Minibinder variants against the chaperone modulatory protein CbpM

A lone tyrosine, next to a run of arginines, is the only aromatic residue in this binding site on the chaperone modulatory protein CbpM. The rest of the site is almost entirely helical, mixing aliphatic side chains with further arginines and a few acidic residues. All structures here are modeled, so every effect on binding is a prediction and not a measurement.

Target sequence: MIGIEVVVGQLSGLTRQDLERWISNQWVRPDIDDGTYVFREIDFARVRLIQELRDELLVNEEALPVVLLLLDQLYDQRRKMRELCDALRRTAPDDLRRKLAQHLVQSAL

Starting binder sequence: SSREEYEAIGRRIIERFERRASSSSLSSASVAAERSGLILLDIIAEYGVDVDGDDDDEDVYHFFNNFSKARFLGDADGVEEVVDLFFLS

A model of the two together, with the target as the first chain:
């Protein structure tokens, strides 16, 4: 739970003007408390994600909303797959775990 | 610990790529494209950890991150290493 000044101060190369534009575009949605923005940990992670896409992968501003939409969909699917794989790892009998590992290795090549 | 083993596998995957890139006929554009893909995979992994906020699932995050990198680079040894650690150890 931090203010916009702290977010900008913690992320090198991020300007307040950019972050206010991203909020205006709804690419990140911090809460508003008494007229000021309040960033939760997930909101800060979102700001860092947008900054990394722009600055490290050089995604232009017109593509950012499309990339963010696709990443959000990918993360929902990855979370479900992670939960399934973890459940199988913890509960499957040894023979099934071996067969699943063999299939996963083969399918990835 | 499993975390340390996953980190060691991740380092070996990257080292194998770097040796291949420096000793092969890969173009500068191919190396740049592969590095951008690796950066994206790291961004994806770090964001997932932040969103879930659950330290108990860290091995699962490392598995998917290292699996994705090894698969992206065509590192068959890396794929086998990370899958064996996750499912057979």
């Amino acid at each position: 739970m931090i203010g916009i000044e702290v977010v900008v101060g913690q992320l090198s190369g991020l300007t307040r003007q950019d972050l206010e534009r991203w909020i205006s575009n709804q690419w990140v949605r911090p809460d508003i408390d008494d007229g000021t923005y309040v960033f939760r940990e997930i909101d800060f992670a979102r700001v860092r994600l947008i900054q990394e896409l722009r600055d490290e992968l050089l995604v232009n501003e017109e593509a950012l909303p499309v990339v963010l939409l696709l990443l959000d969909q990918l993360y929902d699917q990855r979370r479900k797959m992670r939960e399934l794989c973890d459940a199988l790892r913890r509960t499957a009998p040894d023979d099934l775990r071996r067969k699943l590992a063999q299939h996963l290795v083969q399918s990835a090549l | 610990s499993s975390r340390e083993e996953y980190e060691a596998i991740g380092r070996r995957i990257i080292e194998r790529f770097e040796r291949r890139a420096s000793s092969s006929s890969l173009s500068s554009a191919s190396v740049a494209a592969e590095r951008s893909g690796l950066i994206l995979l790291d961004i994806i992994a770090e964001y997932g950890v932040d969103v879930d906020g659950d330290d108990d699932d860290e091995d699962v995050y490392h598995f998917f991150n290292n699996f994705s990198k090894a698969r992206f680079l065509g590192d068959a040894d890396g794929v086998e290493e990370v899958v064996d650690l996750f499912f057979l150890s």

The starting binder uses helix 2 to cover the target from I42 to L57 and to reach its tyrosine, Y75. Binder helices 3 and 4 lie along the target between M81 and L109. Each trial mutates the template, meaning the best binder so far, and is compared with it.

Trial 1 makes Y47M in helix 2, and predicted affinity decreases sharply. The tyrosine rests against target A45, R46 and L49 and hydrogen bonds to R46, whereas the variant has no reliable bound structure. Methionine is hydrophobic but offers neither a flat ring nor a hydroxyl, and either loss may matter.

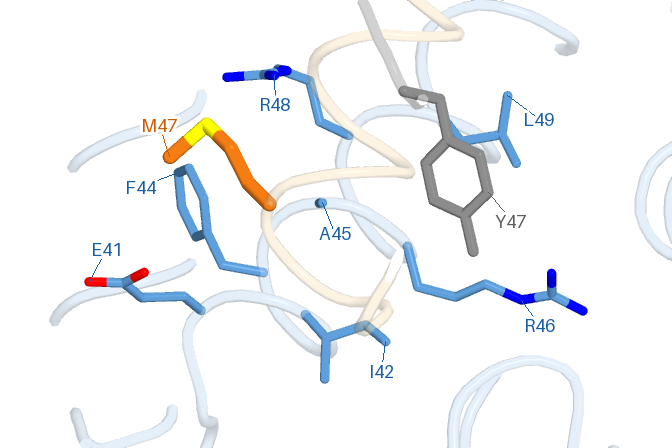
Y47M laid onto the template's pose near target A45, R46 and L49, with the old side chain gray, the new one orange and target residues blue. In every panel, a dashed line is a polar contact in that particular model; the description keeps to bonds found in a majority of the models.

Trial 2 combines A45K in helix 2, F67R in helix 3 and E80D in helix 4, and is computed to be strongly unfavorable. In the template, binder A45 has no lasting target contact, F67 lies against target A108, and E80 only grazes target V105. The variant cannot be placed with confidence. Putting a charge on a nonpolar contact makes F67R a plausible cause, but the mutations are not tested apart.

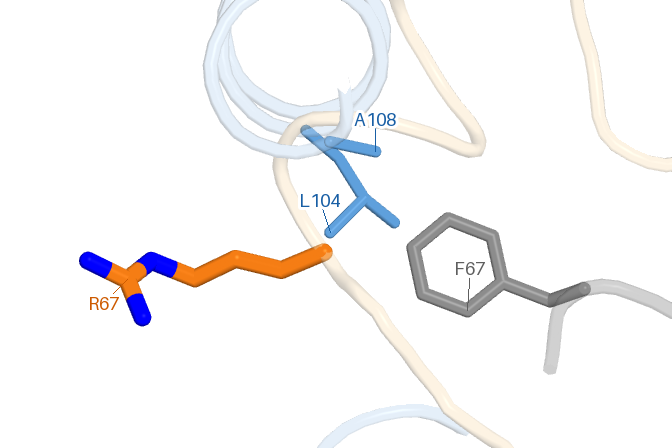
F67R overlaid on the template's pose, beside target L104 and A108.

In trial 3, I44Y, S68Y and F87D are together predicted to be severely damaging. Binder I44 in helix 2 meets target L71 and R78, and S68 in helix 3 brushes that same arginine. F87 in helix 4 sits among target R89, A101 and L104, with a backbone hydrogen bond to R97. No dependable complex emerges, perhaps because the tyrosines crowd the interface or because aspartate cannot replace the ring's nonpolar surface.

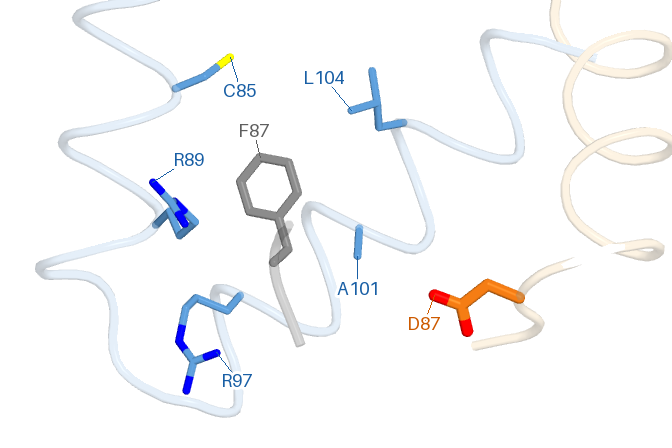
F87D overlaid on the template's pose, among target R89, R97, A101 and L104.

Trial 4 introduces L40V, I43H and F64E, and predicted affinity decreases greatly. On binder helix 2, L40 and I43 both touch target L57, with I43 also reaching target E52. On helix 3, F64 covers target M81, R82 and C85. Each mutation shrinks a hydrophobic side chain or makes it polar, so any of them could be why the variant has no convincing placement.

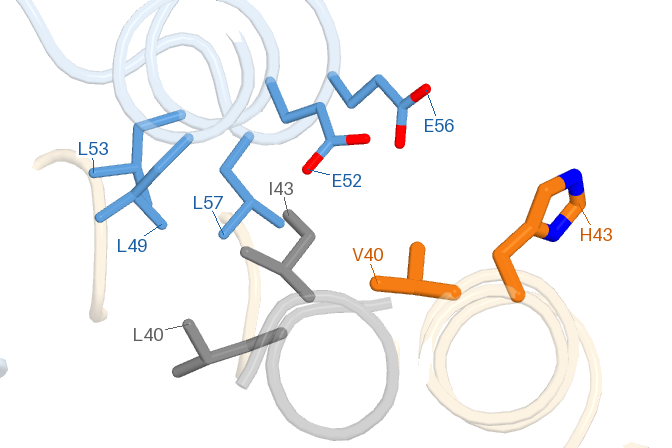
I43H and L40V laid onto the template's pose, near target E52, L53 and L57.

Trial 5, the single mutation F64P, is computed to be highly unfavorable. The ring that covers target M81, R82 and C85 is gone, and the binding arrangement becomes uncertain. Proline also lacks the backbone NH needed for helical hydrogen bonding, so the cost may reflect a distorted helix 3 as well as lost packing.

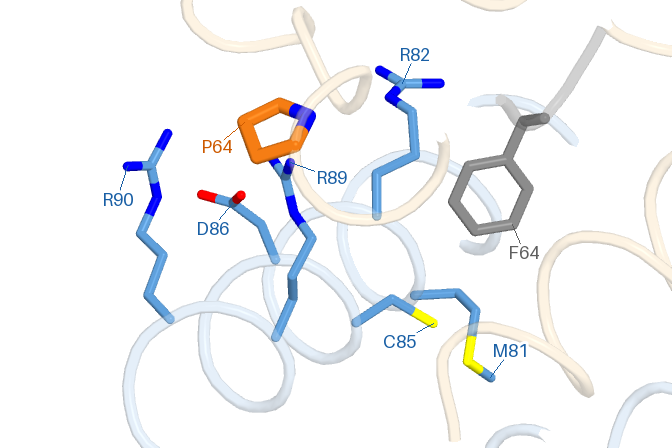
F64P superimposed on the template's pose, with target M81, R82 and C85.

Trial 6 places S36R in helix 2, and predicted affinity increases. Serine and arginine both make only glancing contact with target L57, so the local contacts do not explain the gain. Elsewhere, binder D52 gains a salt bridge to target R79 and binder L88 settles against target R97, while binder D50 loses its salt bridge to target R48. S36R is carried forward in the template.

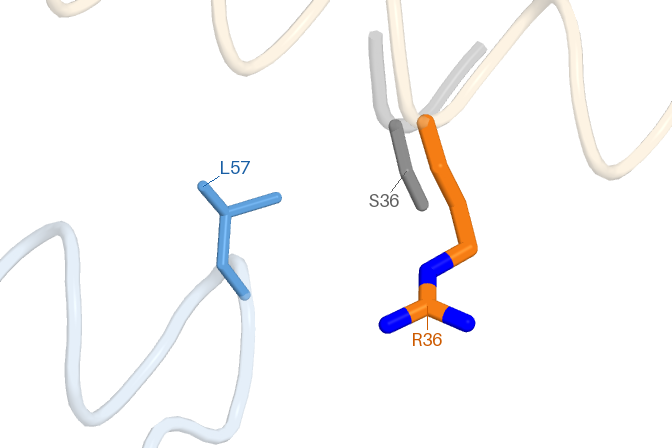
S36R next to target L57.

Trial 7 makes V83T in helix 4, which is predicted to be very damaging. The valine nestles among target A101, L104 and V105, while the threonine variant yields no trustworthy complex. The two side chains have nearly the same shape, with a hydroxyl replacing a methyl. The likely penalty is burying that hydroxyl where no target side chain can hydrogen bond to it.

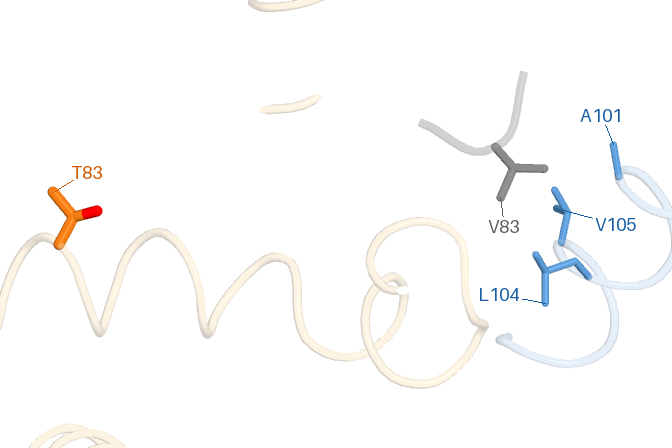
V83T laid onto the template's pose, facing target A101, L104 and V105.

In trial 8, G48D in helix 2 is computed to be favorable. Glycine hardly reaches target Y75, but aspartate lies against the ring and forms salt bridges with target R78 and R82. An acid suits this arginine cluster, and replacing glycine may also steady the helix. Binder I44 and Y61 gain packing against target R78 and R82, respectively, and binder D50 recovers its bridge to target R48. The template now holds S36R and G48D.

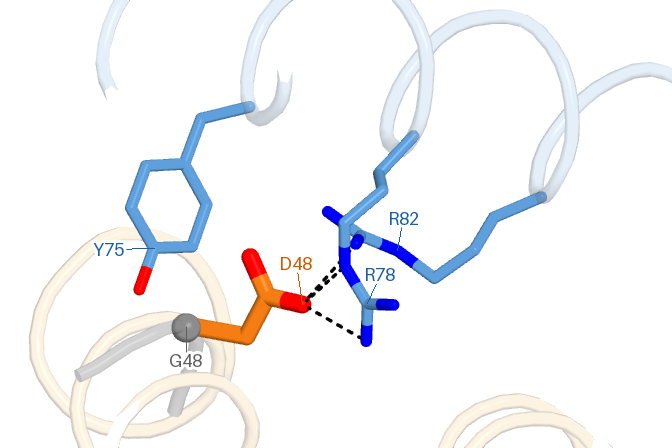
G48D with target Y75, R78 and R82.

Trial 9 brings together I44E, Y47W and F86D, and predicted affinity decreases steeply. Binder I44 now contacts target L71, Y75 and R78, with a backbone hydrogen bond to Y75. Binder Y47 spans target A45, R46, L49 and Y75, and F86 in helix 4 leans on target C85 and R89. The variant lacks a reliable docking position. Nearby arginines may not compensate for turning packing residues into acids, although the bulkier tryptophan could also be responsible.

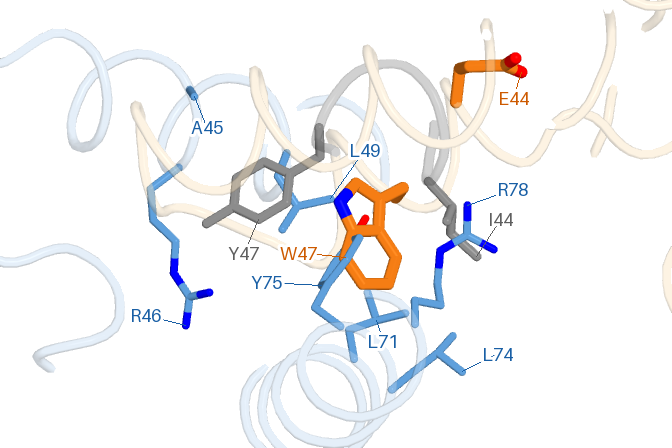
Y47W and I44E overlaid on the template's pose, near target R46, L49, L71, Y75 and R78.

Trial 10 alters helix 4 with E80Y, V83F and F87H, a set predicted to be strongly damaging. In the template, E80 touches target V105, V83 fits against target A101 and V105, and F87 meets target R89 and L104. The new contacts cannot be modeled with confidence. Phenylalanine may overfill the valine's space, and histidine is more polar than the ring it replaces, but their separate effects are unknown.

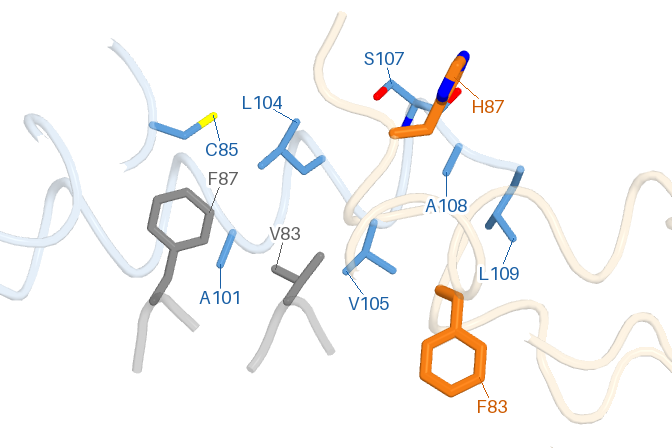
V83F and F87H superimposed on the template's pose, with target C85, A101, L104 and V105.

Trial 11 tests R36V, which is computed to be very unfavorable. In the current template, binder R36 lies along target L57 and hydrogen bonds to its backbone, whereas the valine variant has no settled binding mode. Losing that bond is an incomplete explanation, since the starting serine also lacks it and still gives a modeled complex. Valine branches close to the backbone and may fit poorly at this point in helix 2.

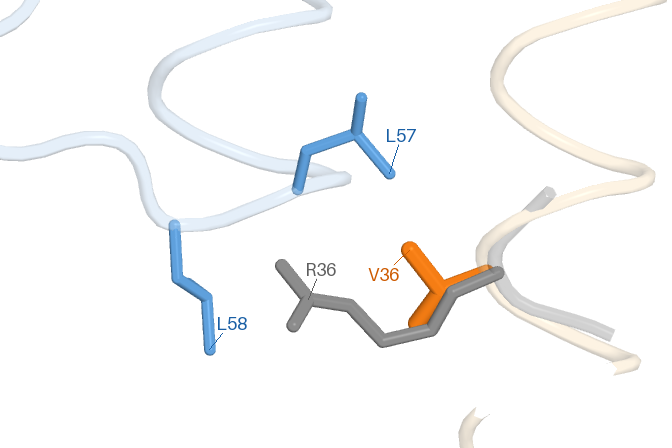
R36V beside target L57 and L58.

In trial 12, F17A in helix 1 is predicted to be tolerated, with essentially no change in binding. Neither side chain makes sustained contact with the target, which probably explains why so large a truncation matters so little. Binder F87 picks up a contact with target C85, without evident benefit. The template keeps F17.

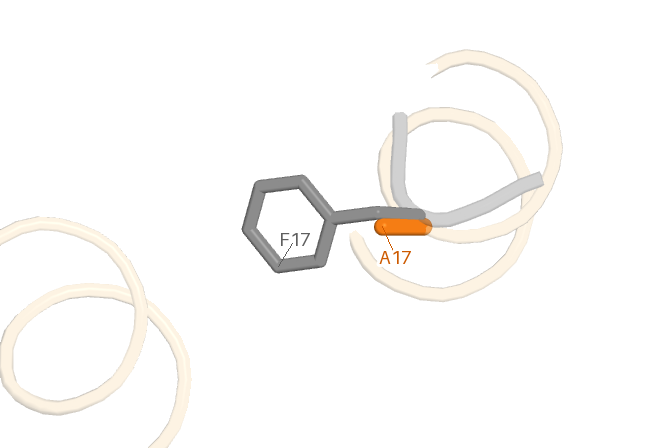
F17A, with no target residue close enough to be drawn.

Trial 13 makes D57N in the loop between helices 2 and 3, and predicted affinity stays about the same. The aspartate forms salt bridges with target R89 and R90 but also sits near the negative charge of target D86. Asparagine only skims D86 and R90. The lost attraction and the relieved repulsion may roughly cancel, and the mutation is not carried forward.

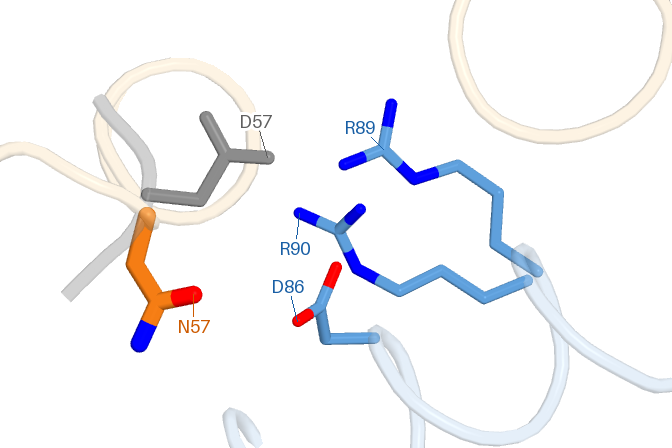
D57N near target D86, R89 and R90.

Trial 14 combines L40A, F64K and R71Q and is computed to be markedly unfavorable. The original side chains rest on target L57, on the M81, R82 and C85 patch, and on A108, respectively. No credible bound arrangement remains. Alanine has less reach than leucine, and lysine would bring positive charge to an arginine-rich surface, though neither mutation can be singled out.

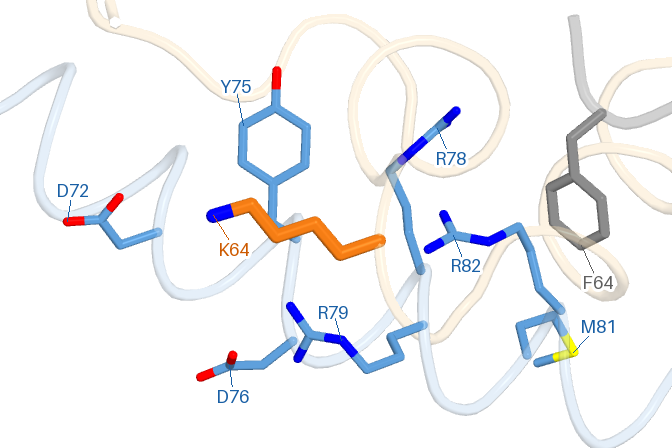
F64K laid onto the template's pose, with target Y75, R78, R79, M81 and R82.

With V60Y in trial 15, predicted affinity decreases by a wide margin. This helix 3 valine fits against target R82 and D86, and the tyrosine variant cannot be positioned reliably. The helices probably approach too closely here to admit a large aromatic ring.

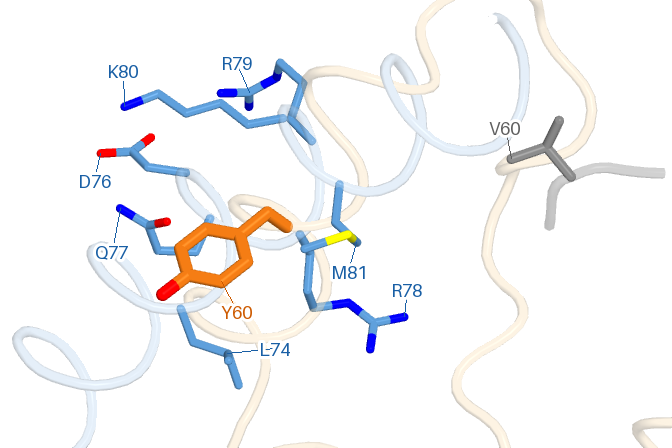
V60Y overlaid on the template's pose, near target Q77, R78, R79 and M81.

Trial 16, L40K alone, is predicted to be highly damaging. Leucine presses against target L57, while lysine keeps no stable contact with the target. Its neighbors suffer too: binder R36 loses its hydrogen bond to the L57 backbone, and binder I39 comes away from L57. Farther along, binder D50 loses its salt bridge to target R48. A charge at position 40 appears to loosen the hydrophobic cluster around the target leucine.

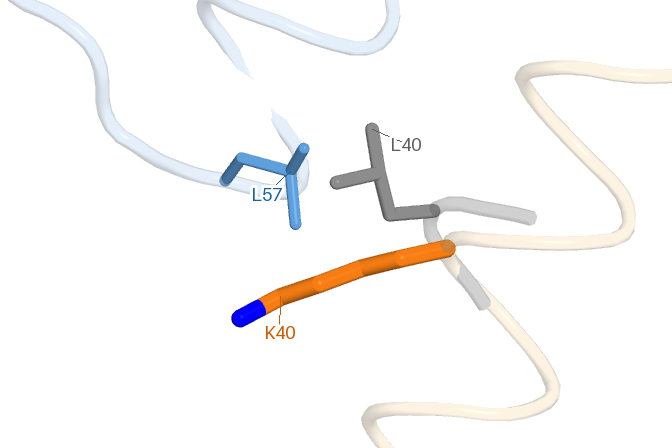
L40K next to target L57.

Trial 17 changes helix 2 with R36L, I39R and E46D, and the combination is predicted to be advantageous. Binder L36 gives up the hydrogen bond to the target backbone and only brushes target E56 and L57. Binder R39 retains the isoleucine's contact with L57 and adds salt bridges to target E52 and E56. At binder position 46, glutamate pairs with target R48 but lies near the like charge of E52, and the shorter aspartate withdraws from both.

Around target Y75, binder V51 gains packing and D52 a hydrogen bond, while binder I44 and Y47 lose contact with it. Binder D48 also gains packing against target R82. Better charge matching at the target's glutamates is a reasonable explanation, but no mutation is isolated. All three enter the template.

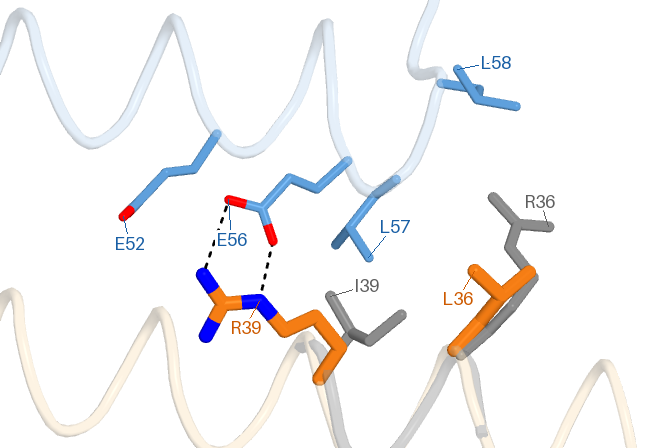
I39R and R36L with target E52, E56, L57 and L58.

Trial 18 applies R39Y, F64D and L88Q, and predicted affinity decreases sharply. Tyrosine cannot reproduce the arginine's salt bridges to target E52 and E56. Aspartate removes the ring from target M81, R82 and C85, and glutamine replaces a helix 4 leucine that lies against target R97, R98 and A101. The variant gives no dependable complex, and all three losses may contribute.

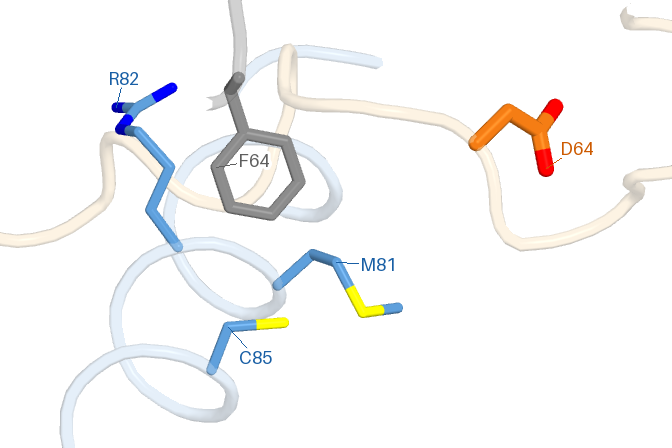
F64D superimposed on the template's pose, facing target M81, R82 and C85.

The best design overall is the template from trial 17, which differs from the start by S36L, I39R, E46D and G48D. Its predicted affinity is far higher than that of the starting binder, and its interface is modeled with confidence.

Final binder sequence: SSREEYEAIGRRIIERFERRASSSSLSSASVAAERLGLRLLDIIADYDVDVDGDDDDEDVYHFFNNFSKARFLGDADGVEEVVDLFFLS

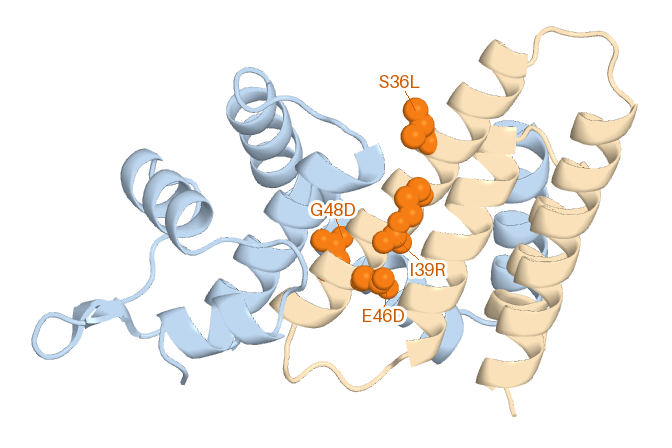
The whole final complex, with the target pale blue, the binder pale orange and the side chains that differ from the start as orange spheres.

Against CbpM, the predictions favor closely fitted hydrophobic contacts accompanied by complementary charges. On binder helix 2, they favor L40 and I43 against target L57, I44 against target L71 and R78, and a tyrosine at 47 over target A45, R46 and L49. An aspartate at binder position 48 suits target Y75, R78 and R82, and is supported by a single mutation. An arginine at 39 suits target E52 and E56, although its support comes only in combination with binder L36 and D46.

On binder helices 3 and 4, the models prefer compact valines at 60 and 83 and a phenylalanine at 64 over target M81, R82 and C85. Binder F67, F86, F87 and L88 extend the nonpolar surface, though they are mutated only in groups. Alanine at binder position 17 and asparagine at 57 make little predicted difference. The changes to avoid are a branched valine at 36, a positive charge at 40, methionine in place of the ring at 47, aromatic bulk at 60, proline at 64 and even a small polar group at 83. Charge is favored where it reaches an opposite charge on the target while leaving the hydrophobic packing in place.